Antibody Fv variants against the UPF0235 protein NMYAN_140022

The target was UPF0235 protein NMYAN_140022 from Pseudomonadota: MSWYRIDQNDNLILTLYIQPGARHTEPAGLHGNALKIRLSASPIEGRANKALLKFLAERFQVPLCQVSIKQGEHSRRKIVEILHPAVAPQALLAERSS

The starting Fv, numbered sequentially along each chain, was: VH: QVQLVQSGAEVKKPGASVKVSCKASGYTFTHRALEWVRQAPRQGLEWMGEIVPGYGKEELNQKFKDRVTMTRDTSTSTVYMELSSLRSEDTAVYYCARFNLRLGLRYWGQGTLVTVSS VL: DIVMTQTPLSLSVTPGQPASISCRSSQSLLYEGYPKFLYWYLHKPGQPPQLLIYEYSNRVSGVPDRFSGSGSGTDFTLKISRVEAEDVGVYYCMQRFALSITFGGGTKVEIK

The predicted pose of the binder on its target:
Amino acid sequence: MSWYRIDQNDNLILTLYIQPGARHTEPAGLHGNALKIRLSASPIEGRANKALLKFLAERFQVPLCQVSIKQGEHSRRKIVEILHPAVAPQALLAERSS
Amino acid sequence: QVQLVQSGAEVKKPGASVKVSCKASGYTFTHRALEWVRQAPRQGLEWMGEIVPGYGKEELNQKFKDRVTMTRDTSTSTVYMELSSLRSEDTAVYYCARFNLRLGLRYWGQGTLVTVSS
Amino acid sequence: DIVMTQTPLSLSVTPGQPASISCRSSQSLLYEGYPKFLYWYLHKPGQPPQLLIYEYSNRVSGVPDRFSGSGSGTDFTLKISRVEAEDVGVYYCMQRFALSITFGGGTKVEIK
């Protein structure tokens, strides 16, 4: 089971579990078949979603308009689409501390 | 149809720099990383790094980090790889290739021979 | 960097006979929930490298079915069931499991 898949149009589809209110935004292992992401953002829904999309756009080096929540906008479990990511999904899991 | 067309062969002296171009067409230039790979005579393929043209951000092989600069010109859909402080070991064919999420490096330029000789 | 070790360095094959090329990675290319990012290329003189196999075992469209890829976490194999003259060249495995791409050292295939 995989937290990501690649569709027929070369888009990346992520299955994520989101925990807002963290000190730093970072991946935090698996939660079932979802990749857990701790977000450095208020748990207020609109702020958390905006922070998530910005983080993913930066990690996958795509414009923000190419990242969207397809399912689970009001849920911690989200399906996120990244159109034509510029880099491989492994970039999300790079554990190098800054 | 994706095409990558590279600049012509170059002859350089040790200590000089070379700047190889790669003009892309047939896709949205800003949306995919372009990779640089070289092959020295009787040696294998060696990845040098990549650039994401939309952001101009590069990721370099540590071996080359101090000597390679990658840039792009979005108005001409062209990326550039500049290698400085050339040595005879840098004699190689230099390729650009386009990143693809499933297929890896599917589309390649024709290659550019750079010869470094005294 | 992930080191990719290919064996053998060269093969001399009678036409119509099988060939087998091994690639071993210095770390597992399996990560829970990840498809494998292991590729095989054929590089003929005067041409850019040609992608044969992606995701360790999937043939690119147009690649003959005599080419097959297999493997597991660190051990990968490219097989050519019956070598033909057009298969001559240097074969490379490549990984994109890490951010830095690395290639195997290459395996030269020649016809006897």
């Amino acid at each position: 089971m995989s937290w990501y898949r690649i569709d027929q149009n070369d888009n990346l589809i992520l299955t994520l579990y989101i925990q807002p209110g963290a000190r730093h935004t970072e991946p935090a292992g698996l939660h079932g078949n979802a990749l857990k992401i701790r977000l450095s953002a208020s748990p207020i829904e609109g702020r958390a979603n905006k922070a998530l999309l910005k983080f993913l756009a930066e990690r996958f080096q795509v414009p923000l308009c190419q990242v969207s929540i397809k399912q689970g906008e009001h849920s911690r479990r989200k399906i996120v689409e990244i159109l034509h990511p510029a880099v491989a999904p492994q970039a999300l899991l790079a554990e190098r501390s800054s | 149809q994706v095409q990558l067309v590279q600049s012509g062969a170059e002859v350089k002296k040790p200590g000089a720099s070379v700047k190889v171009s790669c003009k892309a067409s047939g896709y949205t230039f800003t949306h995919r990383a372009l990779e640089w790979v070289r092959q020295a005579p009787r040696q294998g393929l060696e990845w040098m790094g990549e650039i994401v043209p939309g952001y101009g951000k590069e990721e370099l092989n540590q071996k080359f980090k101090d000597r390679v600069t990658m840039t792009r010109d979005t108005s001409t859909s062209t990326v550039y790889m500049e290698l400085s402080s050339l040595r005879s070991e840098d004699t190689a064919v230099y390729y650009c290739a386009r990143f693809n999420l499933r297929l890896g490096l599917r589309y390649w330029g024709q290659g550019t021979l750079v010869t470094v000789s005294s | 960097d992930i080191v990719m070790t290919q064996t053998p360095l060269s093969l001399s094959v009678t036409p119509g006979q099988p060939a087998s090329i091994s690639c071993r990675s210095s770390q597992s290319l399996l990560y829970e929930g990840y498809p494998k990012f292991l590729y095989w290329y054929l590089h003929k003189p005067g041409q850019p490298p040609q992608l044969l196999i992606y995701e360790y075992s999937n043939r690119v469209s147009g690649v003959p079915d005599r080419f097959s890829g297999s493997g597991s976490g660190t051990d990968f194999t490219l097989k050519i069931s019956r070598v033909e003259a057009e298969d001559v060249g240097v074969y490379y495995c490549m990984q994109r499991f890490a951010l830095s791409i690395t290639f195997g050292g290459g395996t030269k295939v020649e016809i006897k």

All structures and binding outcomes here were predicted by computation, not measured in an experiment.

Round 1. The substitution VH L105H was made in CDR-H3 of the starting design, where the leucine had no lasting contact with the target. The result was a predicted gain, and this variant became the reference, the best design so far on which later substitutions were built. The histidine made no lasting contact either, but the VH H31 backbone now hydrogen-bonded to target Q66, and VH N100 packed against target D10 and hydrogen-bonded to it. An indirect effect on loop position was plausible, though the contacts did not show how it arose.

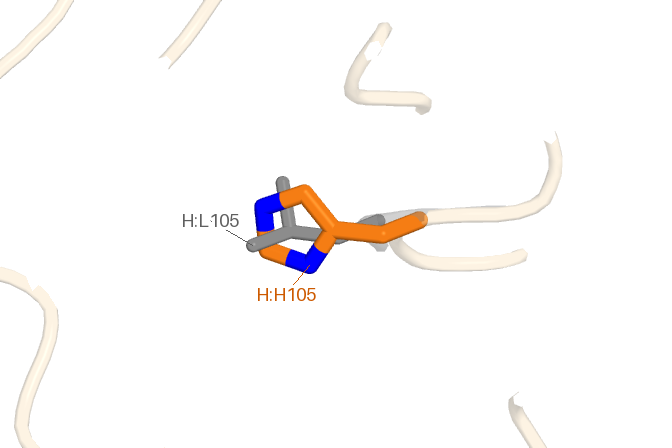
VH L105H is shown with the old side chain in gray and the new one in orange; target residues, blue in these close-ups, lie too far away to appear here. Throughout, dashed lines are the polar contacts of just the one model drawn; only those that persist from model to model count as bonds in the text.

Round 2. VH R32H exchanged a CDR-H1 arginine that rested against target H84. A large predicted loss followed, and the reference was kept. The variant could not be placed on the target with confidence, so its contacts were unknown. Histidine is shorter and mostly neutral, and probably could not supply the reach and positive charge that had let this arginine form a salt bridge with target D10 in the starting design.

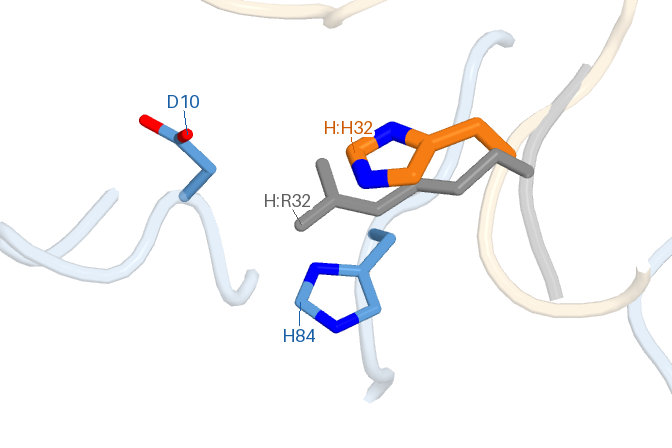
VH R32H is shown with target D10 and H84.

Round 3. VH R102F in CDR-H3 was paired with VL K36R in CDR-L1. VH R102 lay against target I6, hydrogen-bonded to the backbone of target Q8 and formed a salt bridge with target D10, while VL K36 only grazed target Y4. Together they produced a large predicted loss and were dropped. No reliable model of the complex emerged. A phenylalanine side chain can make neither of those polar interactions, which offered a likely explanation, but the effects of the two substitutions were not separated.

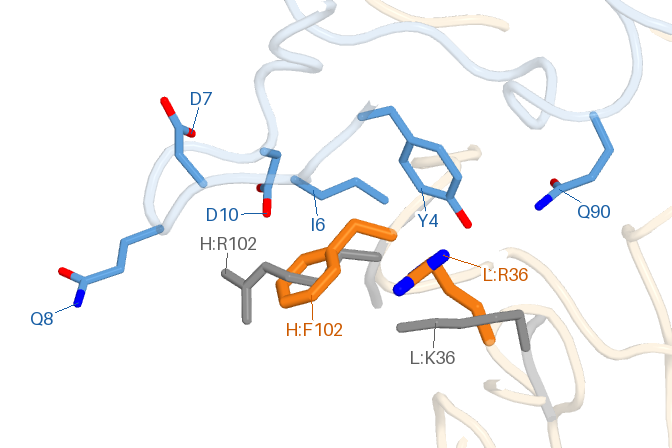
VH R102F and VL K36R are shown with target Y4, I6, D7, Q8, D10 and Q90.

Round 4. VL F37K put lysine in place of a CDR-L1 phenylalanine that sat against target I6, A88 and P89. The predicted loss was large, and the phenylalanine stayed. How the variant would sit on the target was left uncertain. These target side chains form a nonpolar patch, where a lysine would probably have to shed water without finding a partner for its charge.

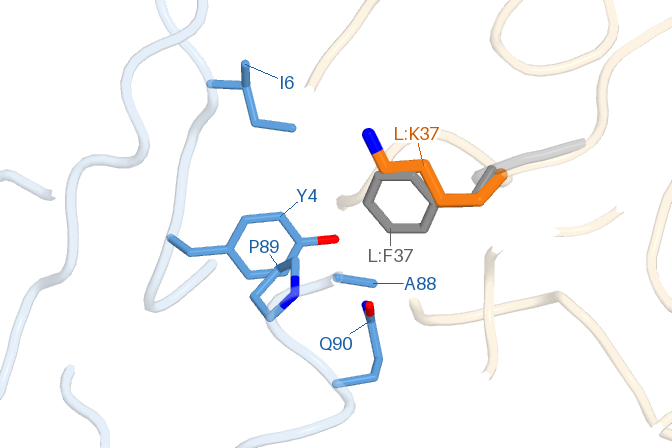
VL F37K is shown with target Y4, I6, A88, P89 and Q90.

Round 5. VL R96E reversed the charge of a CDR-L3 residue that touched target V87. It was set aside after a large predicted loss, with no dependable binding orientation. Glutamate is shorter than arginine and cannot donate side-chain hydrogen bonds, so it may have been a poor match for nearby target backbone carbonyls. The packing contact alone did not explain so large an effect.

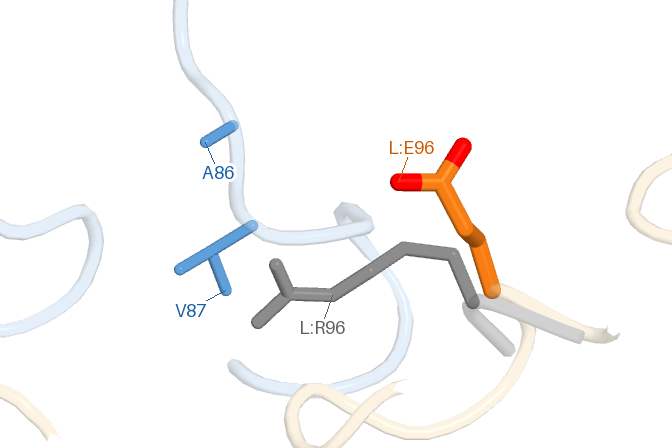
VL R96E is shown beside target A86 and V87.

Round 6. VH T30I in CDR-H1 was combined with VH N100L in CDR-H3. The threonine brushed target P63 and Q66, and the asparagine lay against target D10 and hydrogen-bonded to it. This pair brought a large predicted loss, leaving the reference unchanged. The complex could not be modelled confidently. Leucine would have put a nonpolar group beside a carboxylate and removed the hydrogen bond, although VH T30I could also have contributed.

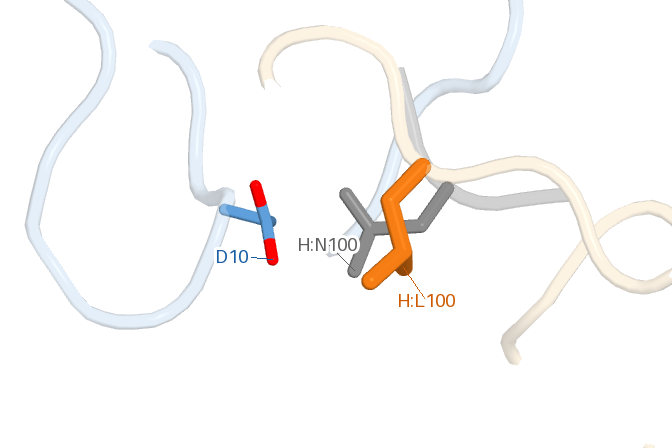
VH N100L, one of the two substitutions, is shown beside target D10.

Round 7. VH N100S was made together with VL Y31L in CDR-L1. The asparagine was hydrogen-bonded to target D10, while the tyrosine hydrogen-bonded to target W3 and packed against target W3, Y4 and Q90. A large predicted gain resulted, and both substitutions entered the reference. VH S100 only skimmed target D10, which now formed a salt bridge with VH R32. VL L31 settled against target Y4, P89 and Q90, and neighboring VL E32 took up hydrogen bonding to target W3. The smaller side chains may have given nearby residues room to engage, but neither substitution could be credited alone.

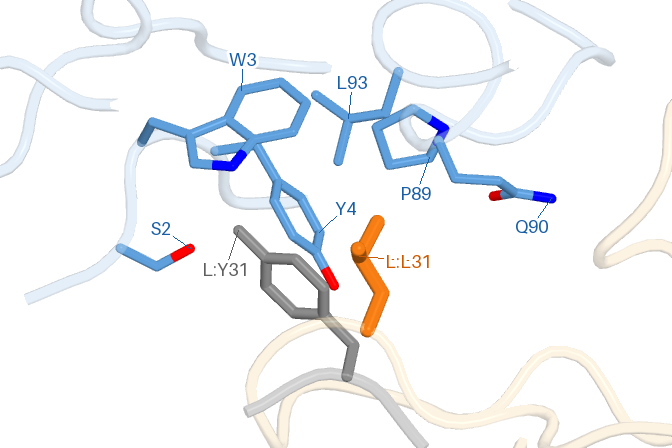
VL Y31L, one of the two substitutions, is shown with target S2, W3, Y4, P89, Q90 and L93.

Round 8. VH G54W added an indole ring in CDR-H2, where glycine had made only glancing contact with target P63. The variant showed a large predicted loss and was not carried forward. The tryptophan did pack against target P63, and other contacts appeared, including a hydrogen bond from VH Y55 to the backbone of target V62. However, the hydrogen bonds from VH H31 to target Q66 and from VH E59 to target Q61 disappeared, as did the packing of VL L31 on target Y4. Accommodating the ring probably shifted the Fv, at a cost greater than the new contacts repaid.

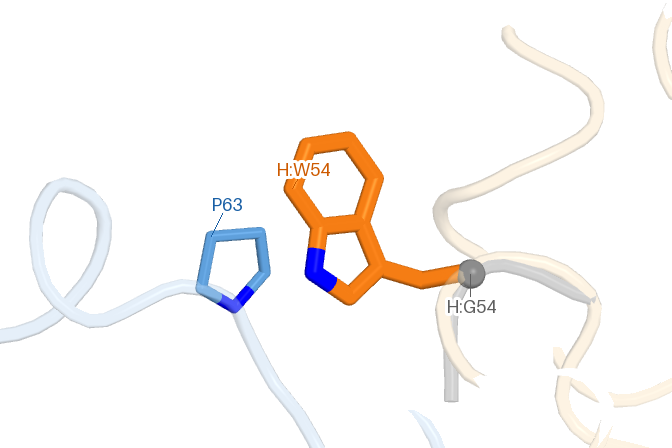
VH G54W is shown next to target P63.

Round 9. VL F97D replaced a CDR-L3 phenylalanine that leaned on target Q90. This gave a predicted gain and was adopted into the reference. The aspartate made only faint contact with target A88 and Q90, but adjacent VL A98 gained a backbone-to-backbone hydrogen bond with target A88. VL E32 also added packing on target W3, and VL F37 on target Q90. Removing the ring may have let the loop approach more closely, since the new charge had no evident partner.

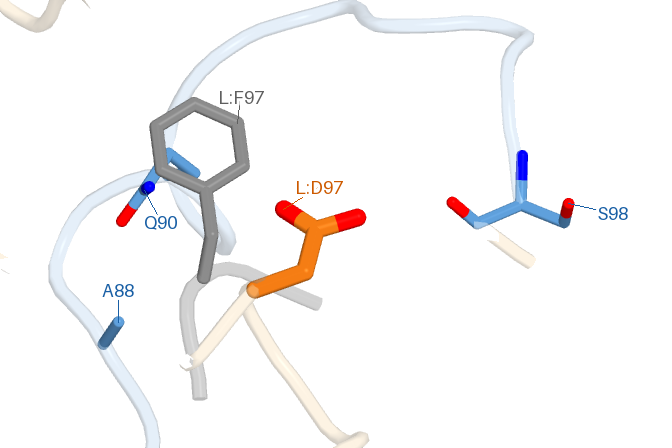
VL F97D is shown with target A88, Q90 and S98.

Round 10. VH L101F in CDR-H3 was tried with VL F37Q. The leucine lay across target I6 and the stretch from P85 to A88, and VL F37 covered target I6, A88, P89 and Q90. Neither substitution was retained, as the pair gave a large predicted loss. VH F101 packed against target I6, V87, A88 and P89, and its backbone hydrogen-bonded to target D10, but VL Q37 had no persistent contact. Contacts elsewhere with target Q66, Q8 and Y4 also fell away. Losing the VL ring was a plausible cause, in line with round 4, though the bulkier VH residue may have shared the blame.

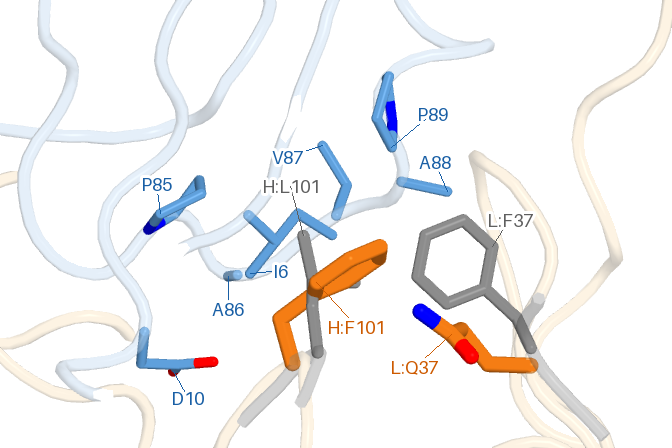
VH L101F and VL F37Q are shown with target I6, D10 and P85 through P89.

Round 11. VH E59Y in CDR-H2 accompanied VL R96F. The glutamate hydrogen-bonded to target Q61, and the arginine by now packed against target A86 and hydrogen-bonded to its backbone. The outcome was a large predicted loss, so the reference stood. The variant had no trustworthy placement on the target. Phenylalanine could not have preserved the arginine's hydrogen bond, and tyrosine may have disrupted the glutamate's, but their separate costs were unknown.

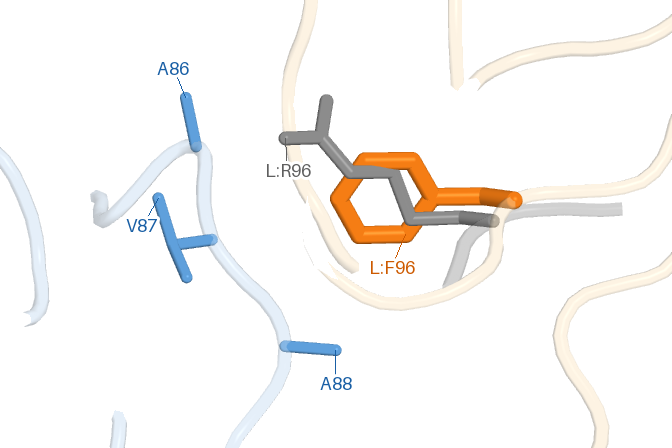
VL R96F, one of the two substitutions, is shown with target A86, V87 and A88.

Round 12. VH S100K changed a serine that, in the current reference, hydrogen-bonded to target D10. It registered a predicted loss, and serine was kept. The lysine lay against target D10 without forming a salt bridge. The VH L101 backbone gained a hydrogen bond to that aspartate, VH R102 moved its packing from target Q8 to I6, and VL L99 reached the target's own R96. With VH R32 already paired to target D10 in the reference, a short hydrogen-bonding side chain seemed to fit better than another long, positive one.

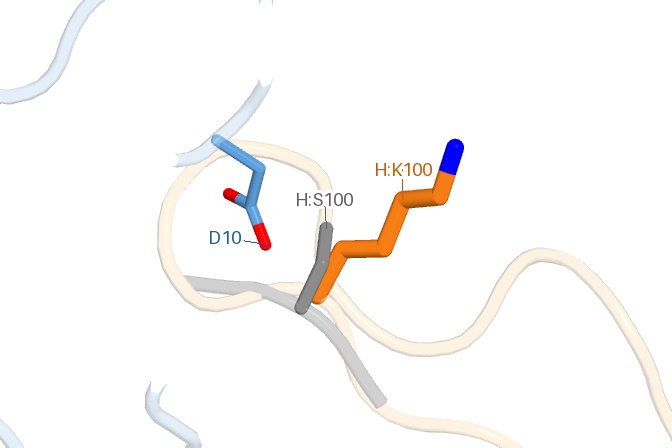
VH S100K is shown next to target D10.

Round 13. VL L31Y, a return to the starting residue, was coupled with VL R96T. The leucine touched target Y4, P89 and Q90, and the arginine held target A86 through packing and a hydrogen bond to its backbone. A large predicted loss ruled out the pair, and no confident arrangement of the complex was found. Tyrosine had been compatible with a defined interface earlier, whereas every variant lacking VL R96 had lacked one. That cast suspicion on the short threonine without isolating its effect.

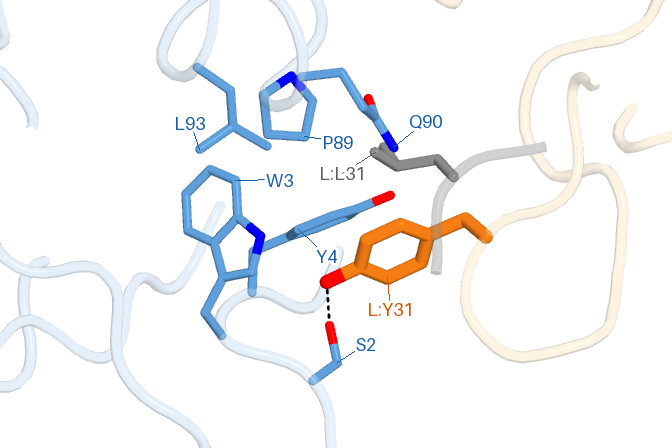
VL L31Y, one of the two substitutions, is shown with target S2, W3, Y4, P89, Q90 and L93.

Round 14. VH L101E placed glutamate where leucine contacted target I6, P85, A86, V87 and A88. The substitution caused a large predicted loss and was discarded. The binding geometry was too uncertain to assign new contacts. All of those target side chains are nonpolar, so the likely penalty was burying a carboxylate among them.

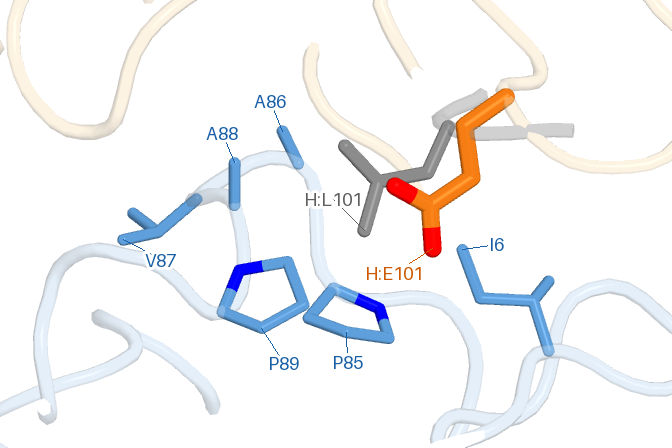
VH L101E is shown with target I6 and P85 through P89.

Round 15. VL F37S and VL L99S introduced serines into CDR-L1 and CDR-L3. The phenylalanine rested on target I6, A88, P89 and Q90, and the leucine on target V87. Against the reference this was a large predicted loss, and both original residues remained. Neither serine kept a stable contact. VL R96 stopped packing on target A86, and the hydrogen bonds from VL A98 to target A88 and from VH R32 to target H84 were lost. The small polar residues probably left nonpolar surface uncovered and loosened the surrounding fit, though their individual shares were unresolved.

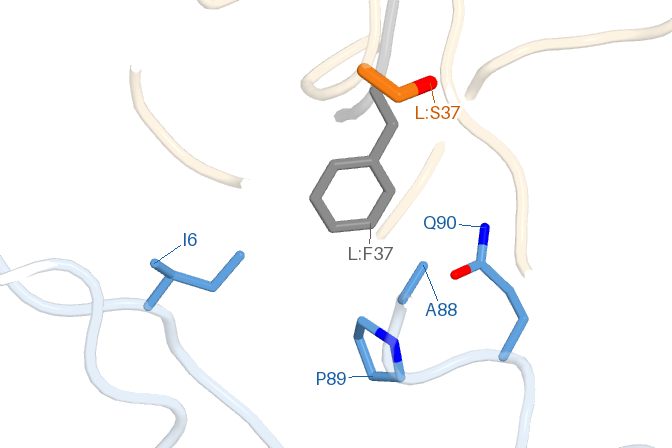
VL F37S, one of the two substitutions, is shown with target I6, A88, P89 and Q90.

Round 16. VH Y55F removed the hydroxyl from a CDR-H2 tyrosine lying against target Q61 and V62. Predicted binding was essentially unchanged, and the reference kept its tyrosine. Phenylalanine preserved those contacts and also touched target E58, suggesting that the hydroxyl contributed little here.

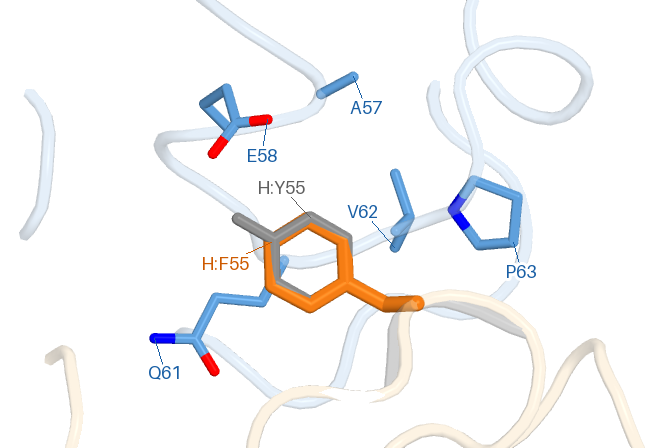
VH Y55F is shown with target A57, E58, Q61, V62 and P63.

The best design overall was the reference from round 9, carrying VH N100S, VH L105H, VL Y31L and VL F97D. It showed a large predicted gain over the start and had a confidently modelled interface.

Its sequence was: VH: QVQLVQSGAEVKKPGASVKVSCKASGYTFTHRALEWVRQAPRQGLEWMGEIVPGYGKEELNQKFKDRVTMTRDTSTSTVYMELSSLRSEDTAVYYCARFSLRLGHRYWGQGTLVTVSS VL: DIVMTQTPLSLSVTPGQPASISCRSSQSLLLEGYPKFLYWYLHKPGQPPQLLIYEYSNRVSGVPDRFSGSGSGTDFTLKISRVEAEDVGVYYCMQRDALSITFGGGTKVEIK

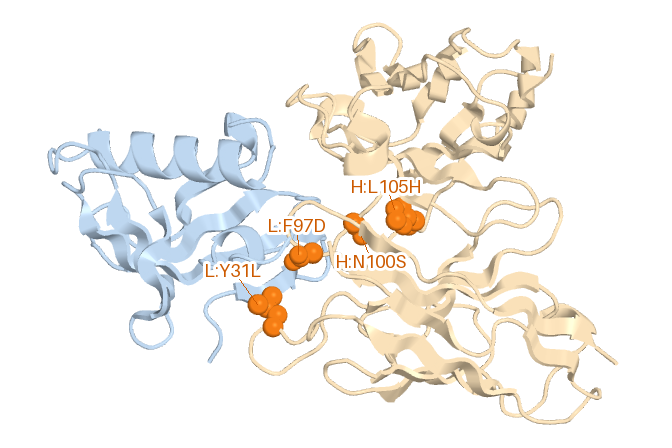
The whole final complex is shown with the target in pale blue, the Fv in pale orange and the side chains that differ from the start as orange spheres.

The predictions favored a binder that covered the nonpolar surface formed by target I6 and P85 through P89 with hydrophobic side chains, chiefly leucine at VH 101 and phenylalanine at VL 37. VL L99 on target V87 and VL L31 near target Y4 extended that cover, although both positions were tested only in pairs. Around this core, they favored arginine at VH 32 for target D10 and H84, arginine at VL 96 for the backbone of target A86, and a small polar residue at VH 100. Support for keeping VH E59 and VH R102 came only from paired substitutions.

At the edges, tyrosine and phenylalanine served about equally at VH 55, while aspartate at VL 97 and histidine at VH 105 were preferred to the starting hydrophobic residues, apparently through their effects on other contacts. The predictions argued against putting charge on the nonpolar patch, removing the ring at VL 37, replacing VH R32 or VL R96, and introducing tryptophan at VH 54 or lysine at VH 100.